Designing a nanobody against a bacterial PIN domain protein

The target was a putative nucleic acid-binding protein from bacteria that contains a PIN domain.

Target sequence: MNLPERLVIDASVAAKWFLRDAIESDVDLASDILLASLADEVELHAPQILPYEVCGLLARACGQVKGNLPRLDKIRAIEFARAFFQIPIQISTAVEDECIAAVGMAVDYAKGSYDMTYIRLAETLNCQWCTADEQAIRVVPSGFPLHRVLLLSTLR

Starting nanobody: DVQLVESGGGLVHPGGSLRLSCAASGRTVSSLVTGWFRQAPGKDREFVAAIIRRIGLTYYADSVQGRFTISRDNDKNSVYLQMNSLKPEDTAVYYCAALERPGKASELESYDYWGRGTQVTVSS

A model of the two together, with the target as the first chain:
């Protein structure tokens, strides 16, 4: 797999490091990114919201969904949370100018402000935001910075 | 050369437990992943479990999930496979393997170094 030297990653990619049942697609591609970061072949970056998003998804995976057993038990969820904090992800704290820019982009492109936070970080770092969420590029207006979005599925 | 050495194999009754160890000898190797594979007579070698050494993240084959636990002690440069509730179908030679470069932890072809194996026999 040919990876760029630097990537912004999000919870949709990180989820595939931990939740690897039949529901999750492209888990092998997400694992390649993780192992590449541990081998110092790619720098991983994320906004400070990412750790909270990951903890949230792990906790939700422990919940019972109608007719289905939980995807994860509490002990495994805590183990996964500990493992997440050992991954060498460079976490960027909130900065006023970048948050304001993300608001502006969210309004201009009719997109969620959290997604625009990921794009703003990618812009600042001159790299791409790698996401497994195909909605990130569906029905985008003219001028939307598609060049900053890298869908996980396209890394095959 | 790096040599991986498995230990802890043996004969056990169904429902019993064994703990396998994998230690590196020779030069120190910074491995990304240590995996356990097994091969029953007449069958292909198959994935059992893996651990990403640096972060402790573990993966299991469906057939062993909930019964086997992989763990590591990085100070001792060792990886362990605790096998509980053993069944006759767990009878195999168990191999540890090390992956030093990015690759798929469940795939044989990704692993750079292999041990010689240790026999596990589950029989009445």
């Amino acid at each position: 797999m040919n990876l760029p030297e630097r990537l912004v990653i999000d919870a949709s990619v990180a989820a595939k490091w931990f939740l690897r049942d039949a529901i999750e697609s492209d888990v092998d591609l997400a694992s390649d990114i993780l192992l590449a970061s541990l081998a110092d072949e790619v720098e991983l970056h994320a906004p400070q919201i990412l750790p909270y998003e990951v903890c949230g998804l792990l906790a939700r995976a422990c919940g019972q969904v109608k007719g289905n057993l939980p995807r994860l038990d509490k002990i495994r969820a805590i183990e996964f949370a500990r493992a997440f904090f050992q991954i060498p992800i460079q976490i960027s704290t909130a900065v006023e100018d970048e948050c304001i820019a993300a608001v502006g982009m969210a309004v201009d492109y009719a997109k969620g402000s959290y997604d625009m936070t990921y794009i703003r970080l990618a812009e600042t770092l001159n790299c791409q935001w790698c996401t497994a969420d195909e909605q990130a590029i569906r029905v985008v207006p003219s001028g939307f910075p598609l060049h900053r979005v890298l869908l996980l599925s396209t890394l095959r | 050369d790096v040599q991986l050495v498995e230990s802890g194999g043996g004969l056990v009754h169904p429902g019993g437990s064994l703990r396998l160890s994998c230690a590196a000898s020779g030069r120190t190797v910074s491995s990304l992943v240590t995996g356990w594979f097994r091969q029953a007579p007449g069958k292909d070698r198959e994935f059992v479990a893996a651990i990403i050494r640096r972060i402790g993240l573990t993966y299991y084959a469906d057939s062993v999930q909930g019964r086997f636990t992989i763990s590591r002690d990085n100070d001792k440069n060792s990886v362990y496979l605790q096998m509980n509730s053993l069944k006759p179908e767990d009878t195999a030679v168990y191999y540890c393997a090390a992956l030093e470069r990015p690759g798929k932890a469940s795939e044989l072809e990704s692993y750079d170094y292999w041990g010689r194996g240790t026999q596990v026999t589950v029989s009445s």

Every structure and every shift in binding described here was computed by a predictive model, and none was measured.

1. The first mutant changed the binder's leucine 57 to tyrosine, counting sequentially along the chain. In CDR2, Leu57 had rested against the target's Phe18 and Phe80. The predicted outcome for binding was a steep decline. The mutant could not be placed reliably on the target, but a larger ring with a polar tip probably fitted this hydrophobic spot poorly.

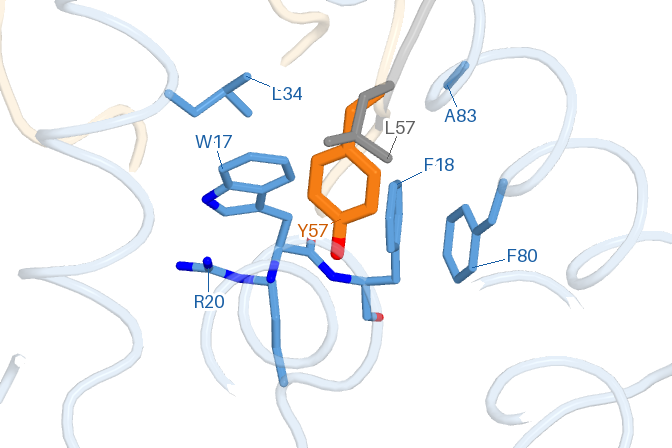
Leucine 57 to tyrosine, laid onto the earlier design's pose, with the old side chain gray, the new one orange, and target residues including Phe18 and Phe80 blue. In every panel, a dashed line is a polar contact in that particular model; only those that persist from model to model count as bonds in the text.

2. Next we examined tyrosine 59 to arginine, at a CDR2 position that lay against the target's Arg20. Predicted binding was greatly diminished. No trustworthy arrangement of the complex emerged, though a positive charge beside Arg20 may well have been repelled.

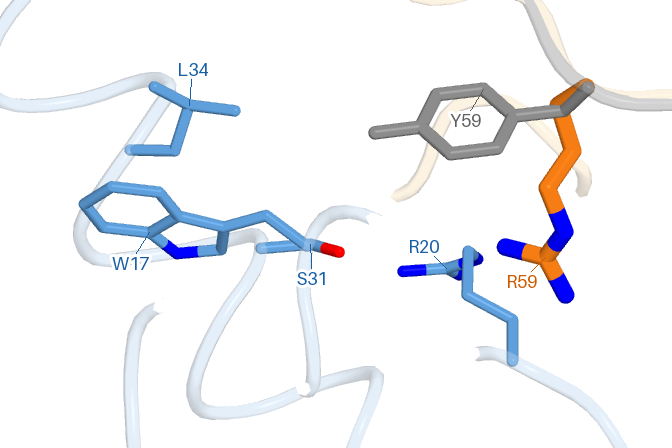
Tyrosine 59 to arginine, laid onto the earlier design's pose, with target Trp17, Arg20, Ser31 and Leu34.

3. This mutant combined glutamate 100 to phenylalanine with alanine 105 to phenylalanine, at CDR3 positions that had no consistent contact with the target. With both introduced, binding was expected to improve, and this became the best design so far. Phe105 settled against the target's Arg20, Phe100 still found no steady partner, and the binder's Tyr59 gained a hydrogen bond to the backbone of target Trp17. Aromatic rings pair well with arginine, but this mutant alone could not divide the credit.

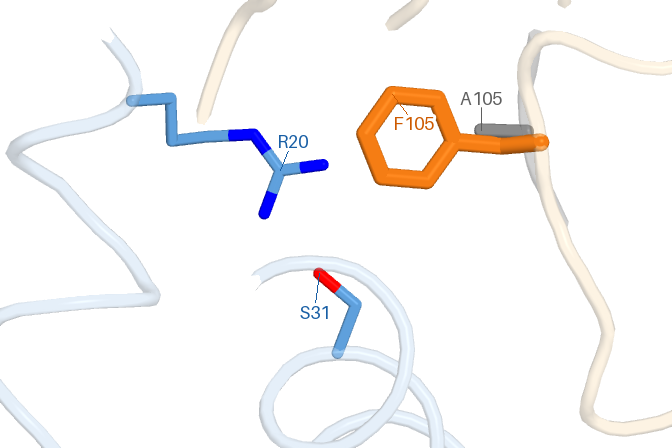
Alanine 105 to phenylalanine, with target Arg20 and Ser31.

4. We then changed arginine 54 to lysine in CDR2, where the arginine leaned on the target's Leu38. The modelled outcome was essentially no change, and arginine stayed. Lysine only grazed Leu38, so keeping a long, positive side chain may have been enough.

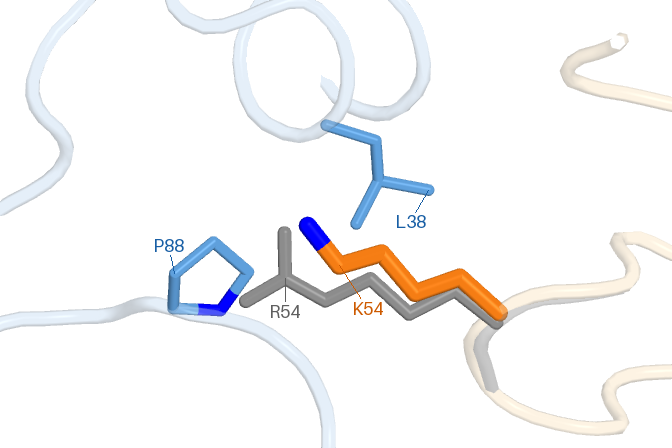
Arginine 54 to lysine, with target Leu38 and Pro88.

5. Here we examined leucine 32 to glutamate, at a CDR1 position touching the target's Leu38 and Ala39. Computed binding was diminished, and leucine was retained. Glutamate merely brushed target Leu35 and Leu38, and the binder's Ile55 lost its contact with Leu38. A charged group was probably a poor match for this greasy stretch of helix.

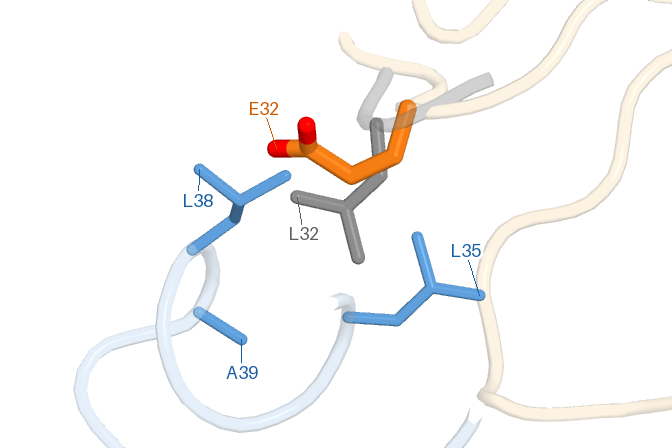
Leucine 32 to glutamate, with target Leu35, Leu38 and Ala39.

6. The next change was leucine 99 to glycine in CDR3, where the leucine just reached the target's Leu35. With glycine introduced, binding was predicted to improve, giving a new best design so far. Gly99 made no lasting contact, while the binder's Leu32 came away from target Ala39, and its Pro102 from target Leu35 and Ala36. Those losses did not explain the gain; perhaps glycine let the loop adopt a more comfortable shape.

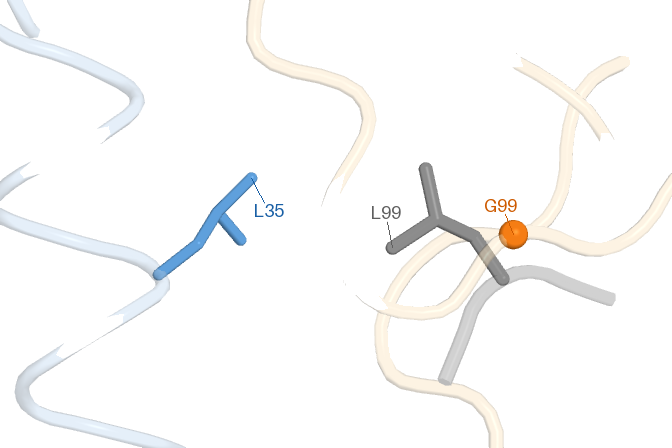
Leucine 99 to glycine, with target Leu35.

7. On this new background, we again changed arginine 54 to lysine. The arginine now both touched the target's Leu38 and hydrogen-bonded to its backbone. The predicted outcome was about the same binding, so Arg54 remained. Lysine gave up the packing but kept the hydrogen bond, suggesting that either side chain could serve as the donor.

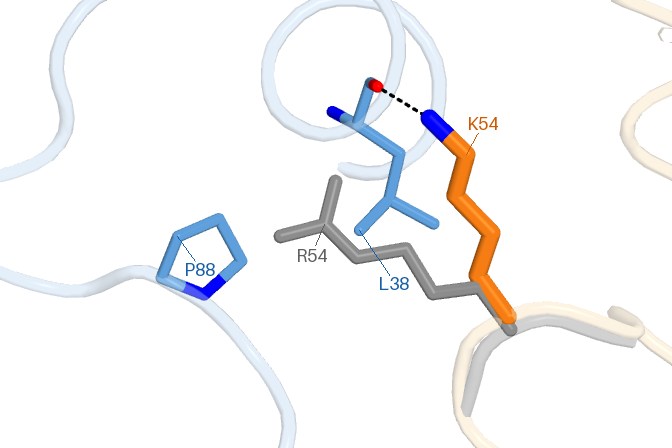
Arginine 54 to lysine, with target Leu38 and Pro88.

8. Here we examined phenylalanine 105 to alanine, at a position where the binder's ring lay against target Arg20 and Ser31. Modelled binding was sharply diminished, so Phe105 was kept. Alanine held no steady contact, and the salt bridge from binder Arg101 to target Glu41 disappeared, although the backbone of binder Gly103 gained a hydrogen bond to target Asp32. Because Phe100 stayed in place, this mutant isolated the value of Phe105, whose ring probably helped anchor CDR3.

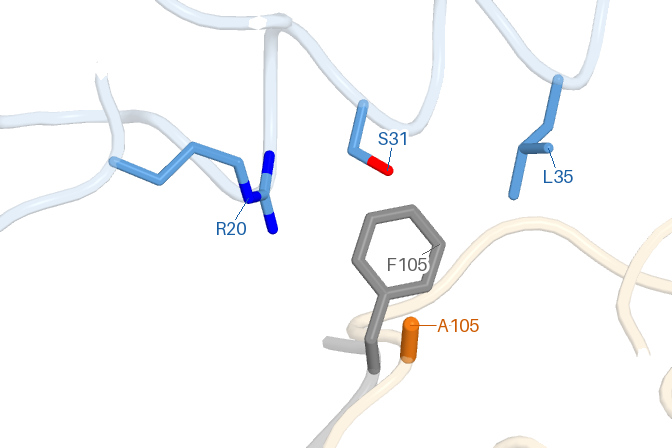
Phenylalanine 105 to alanine, with target Arg20, Ser31 and Leu35.

9. This mutant paired isoleucine 52 to leucine with threonine 58 to histidine in CDR2. Ile52 had touched target Leu35, and Thr58 had hydrogen-bonded to target Arg76 through both backbone and side chain. With the pair introduced, binding was expected to weaken greatly, and neither was kept. Leu52 reached target Leu34 as well as Leu35, and His58 preserved the hydrogen bonds, but the binder's framework residue Tyr60 lost contact with Arg76. The contacts hardly explained so large a drop, and neither change could be blamed alone.

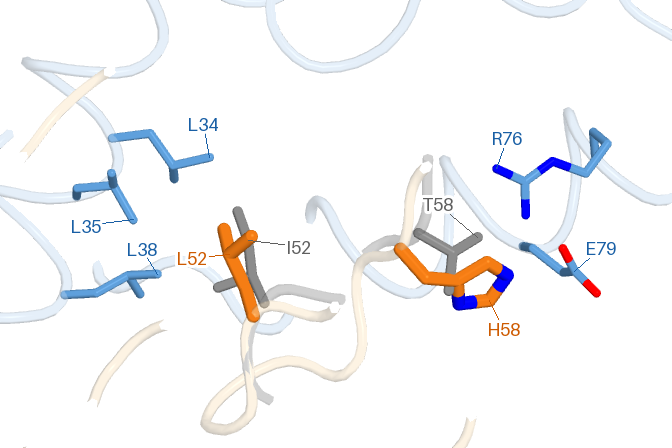
Threonine 58 to histidine and isoleucine 52 to leucine, with target residues including Leu34, Leu35 and Arg76.

10. We next changed proline 102 to asparagine in CDR3, where the proline by now only skimmed the target's Leu35. The computed outcome was an improvement in binding, and this became the best design so far. Asn102 touched target Asp32 and Leu35 only lightly, but the backbone of its neighbour Gly103 gained hydrogen bonds to target Arg20 and Asp32. Removing the rigid proline probably freed the loop to make them.

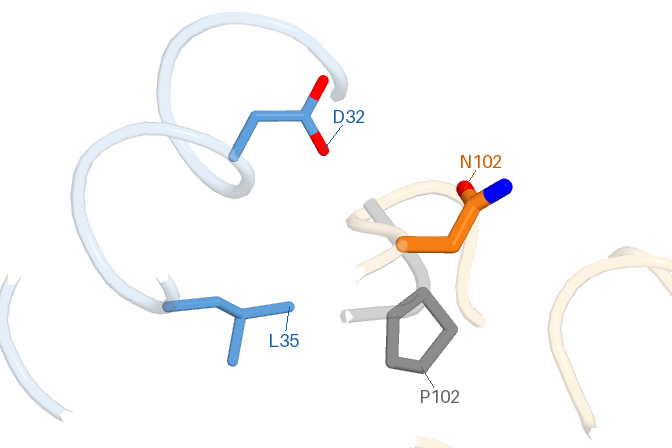
Proline 102 to asparagine, with target Asp32 and Leu35.

11. Here we examined isoleucine 55 to phenylalanine, at a CDR2 position nestled among the target's Leu34, Leu38, Gln86 and Ile87. Predicted binding was severely diminished, and isoleucine stayed. There was no dependable pose to inspect, but the ring may have been too bulky for a site that isoleucine already filled.

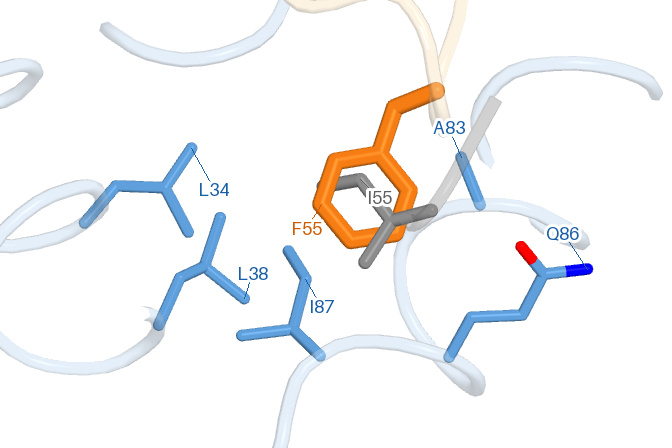
Isoleucine 55 to phenylalanine, with target residues including Leu34, Leu38, Gln86 and Ile87.

12. This mutant joined valine 33 to isoleucine in CDR1 with glycine 103 to serine in CDR3. Val33 had rested on target Leu35, and the Gly103 backbone had bonded to target Arg20 and Asp32. With both introduced, binding was predicted to weaken, and they were set aside. Ile33 still met Leu35, but the binder's Leu32 and Ile52 no longer did. Ser103 contacted target Asp28, Ser31 and Asp32, replacing glycine's backbone bonds with side-chain hydrogen bonds to Asp32 and the Asp28 backbone. Either crowding around Leu35 or the altered loop bonding could have been responsible.

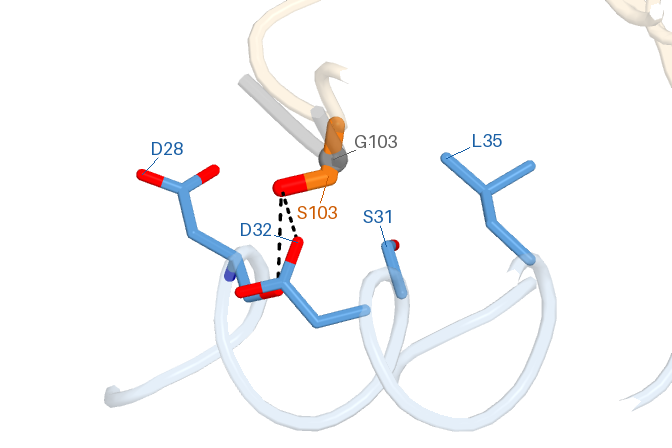
Glycine 103 to serine, with target Asp28, Ser31, Asp32 and Leu35.

13. We then changed the binder's tyrosine 59 to valine. The tyrosine had lain along target Arg20 and hydrogen-bonded to the backbone of target Trp17. The modelled outcome was a large decline in binding. Valine still touched Arg20 but could not bond to Trp17. In CDR3, Phe100 gained contact with target Leu35, while Arg101 lost its salt bridge and Gly103 its hydrogen bonds. The tyrosine, which was retained, apparently helped position that loop too.

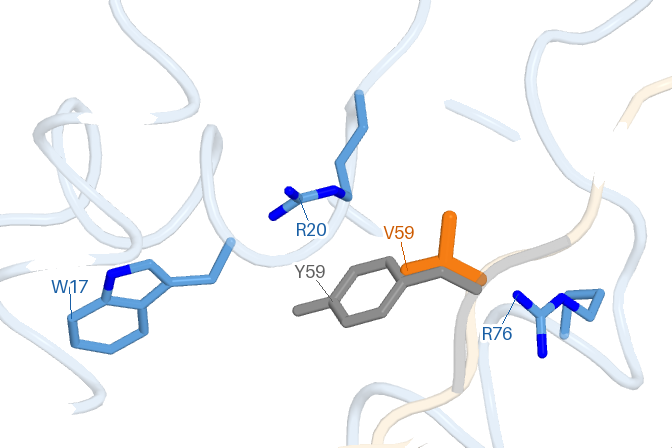
Tyrosine 59 to valine, with target Trp17, Arg20 and Arg76.

14. Here we examined leucine 57 to phenylalanine, where the binder's leucine sat against target Phe18, Phe80 and Ala83. Computed binding was greatly diminished, so leucine remained. The ring left Phe18 and met target Leu34, Phe80, Ala83, Phe84 and Ile87. In the binder, Phe100 again reached target Leu35, while the Arg101 salt bridge and Gly103 hydrogen bonds vanished. Since tyrosine had also fared badly here, aromatic bulk seemed the likely problem, perhaps shifting the whole binder.

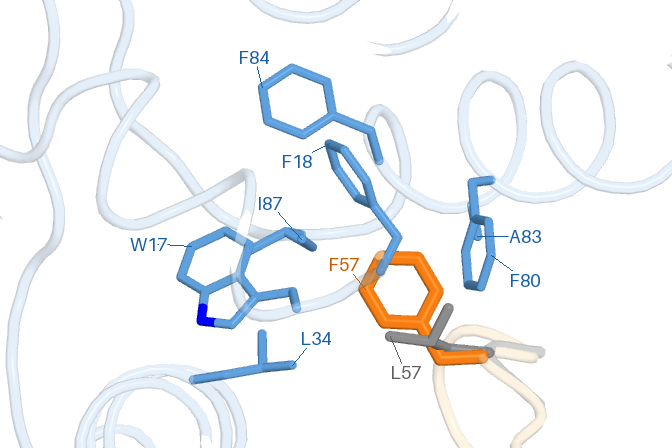
Leucine 57 to phenylalanine, with target residues including Phe18, Leu34, Phe80, Ala83, Phe84 and Ile87.

15. The next change was tyrosine 59 to alanine, at the binder position that contacted target Arg20 and the Trp17 backbone. With alanine introduced, binding was expected to weaken sharply, and tyrosine stayed. Alanine only grazed target Arg20 and Arg76. The binder's Phe100 picked up target Leu35, but its Arg101, Gly103 and Phe105 lost their links to target Glu41, Arg20 and Ser31, respectively. Together with arginine and valine, this suggested that the site called for tyrosine's combination of ring and hydroxyl.

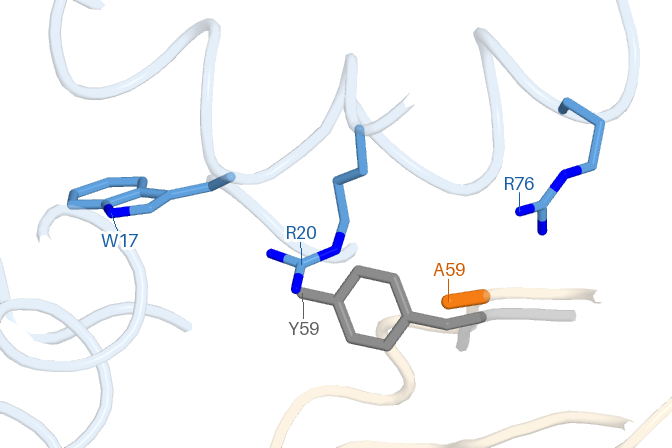
Tyrosine 59 to alanine, with target Trp17, Arg20 and Arg76.

The best design overall was mutant 10, which carried leucine 99 to glycine, glutamate 100 to phenylalanine, proline 102 to asparagine and alanine 105 to phenylalanine. Its predicted binding was far better than that of the starting nanobody, and its interface was modelled with confidence.

Final sequence: DVQLVESGGGLVHPGGSLRLSCAASGRTVSSLVTGWFRQAPGKDREFVAAIIRRIGLTYYADSVQGRFTISRDNDKNSVYLQMNSLKPEDTAVYYCAAGFRNGKFSELESYDYWGRGTQVTVSS

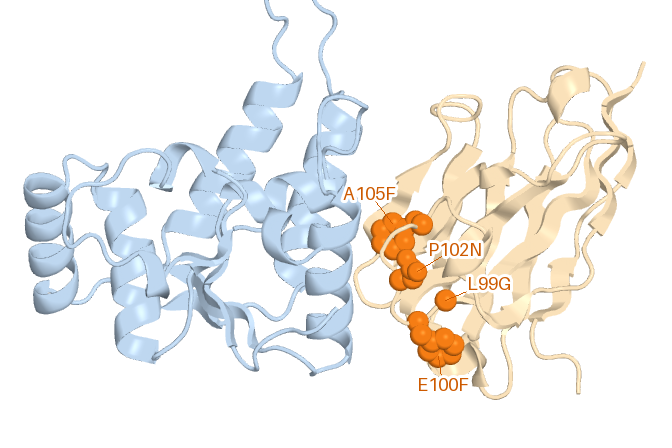
The whole final complex, with the target pale blue, the binder pale orange, and side chains that differ from the start as orange spheres.

Against this target, the predictions favored aliphatic side chains on the hydrophobic helical surface: binder Leu32, Val33 and Ile52 around target Leu35, binder Ile55 among target Leu34, Leu38 and Ile87, and binder Leu57 against target Phe18, Phe80 and Ala83. Around the target's Arg20, they favored aromatic rings, with Tyr59 also bonding to the Trp17 backbone and Phe105 reaching Ser31.

Polar contacts completed the preferred interface: arginine or lysine at binder position 54 to the target's Leu38 backbone, Thr58 to target Arg76, Arg101 to target Glu41, and the Gly103 backbone to target Arg20 and Asp32. Glycine at 99 and asparagine at 102 were favored, possibly for the freedom they gave CDR3. The predictions argued against aromatic rings at 55 or 57, a negative charge at 32, and giving up Tyr59 or Phe105. They also disfavored leucine at 52 with histidine at 58, and isoleucine at 33 with serine at 103, though these were tested only as pairs.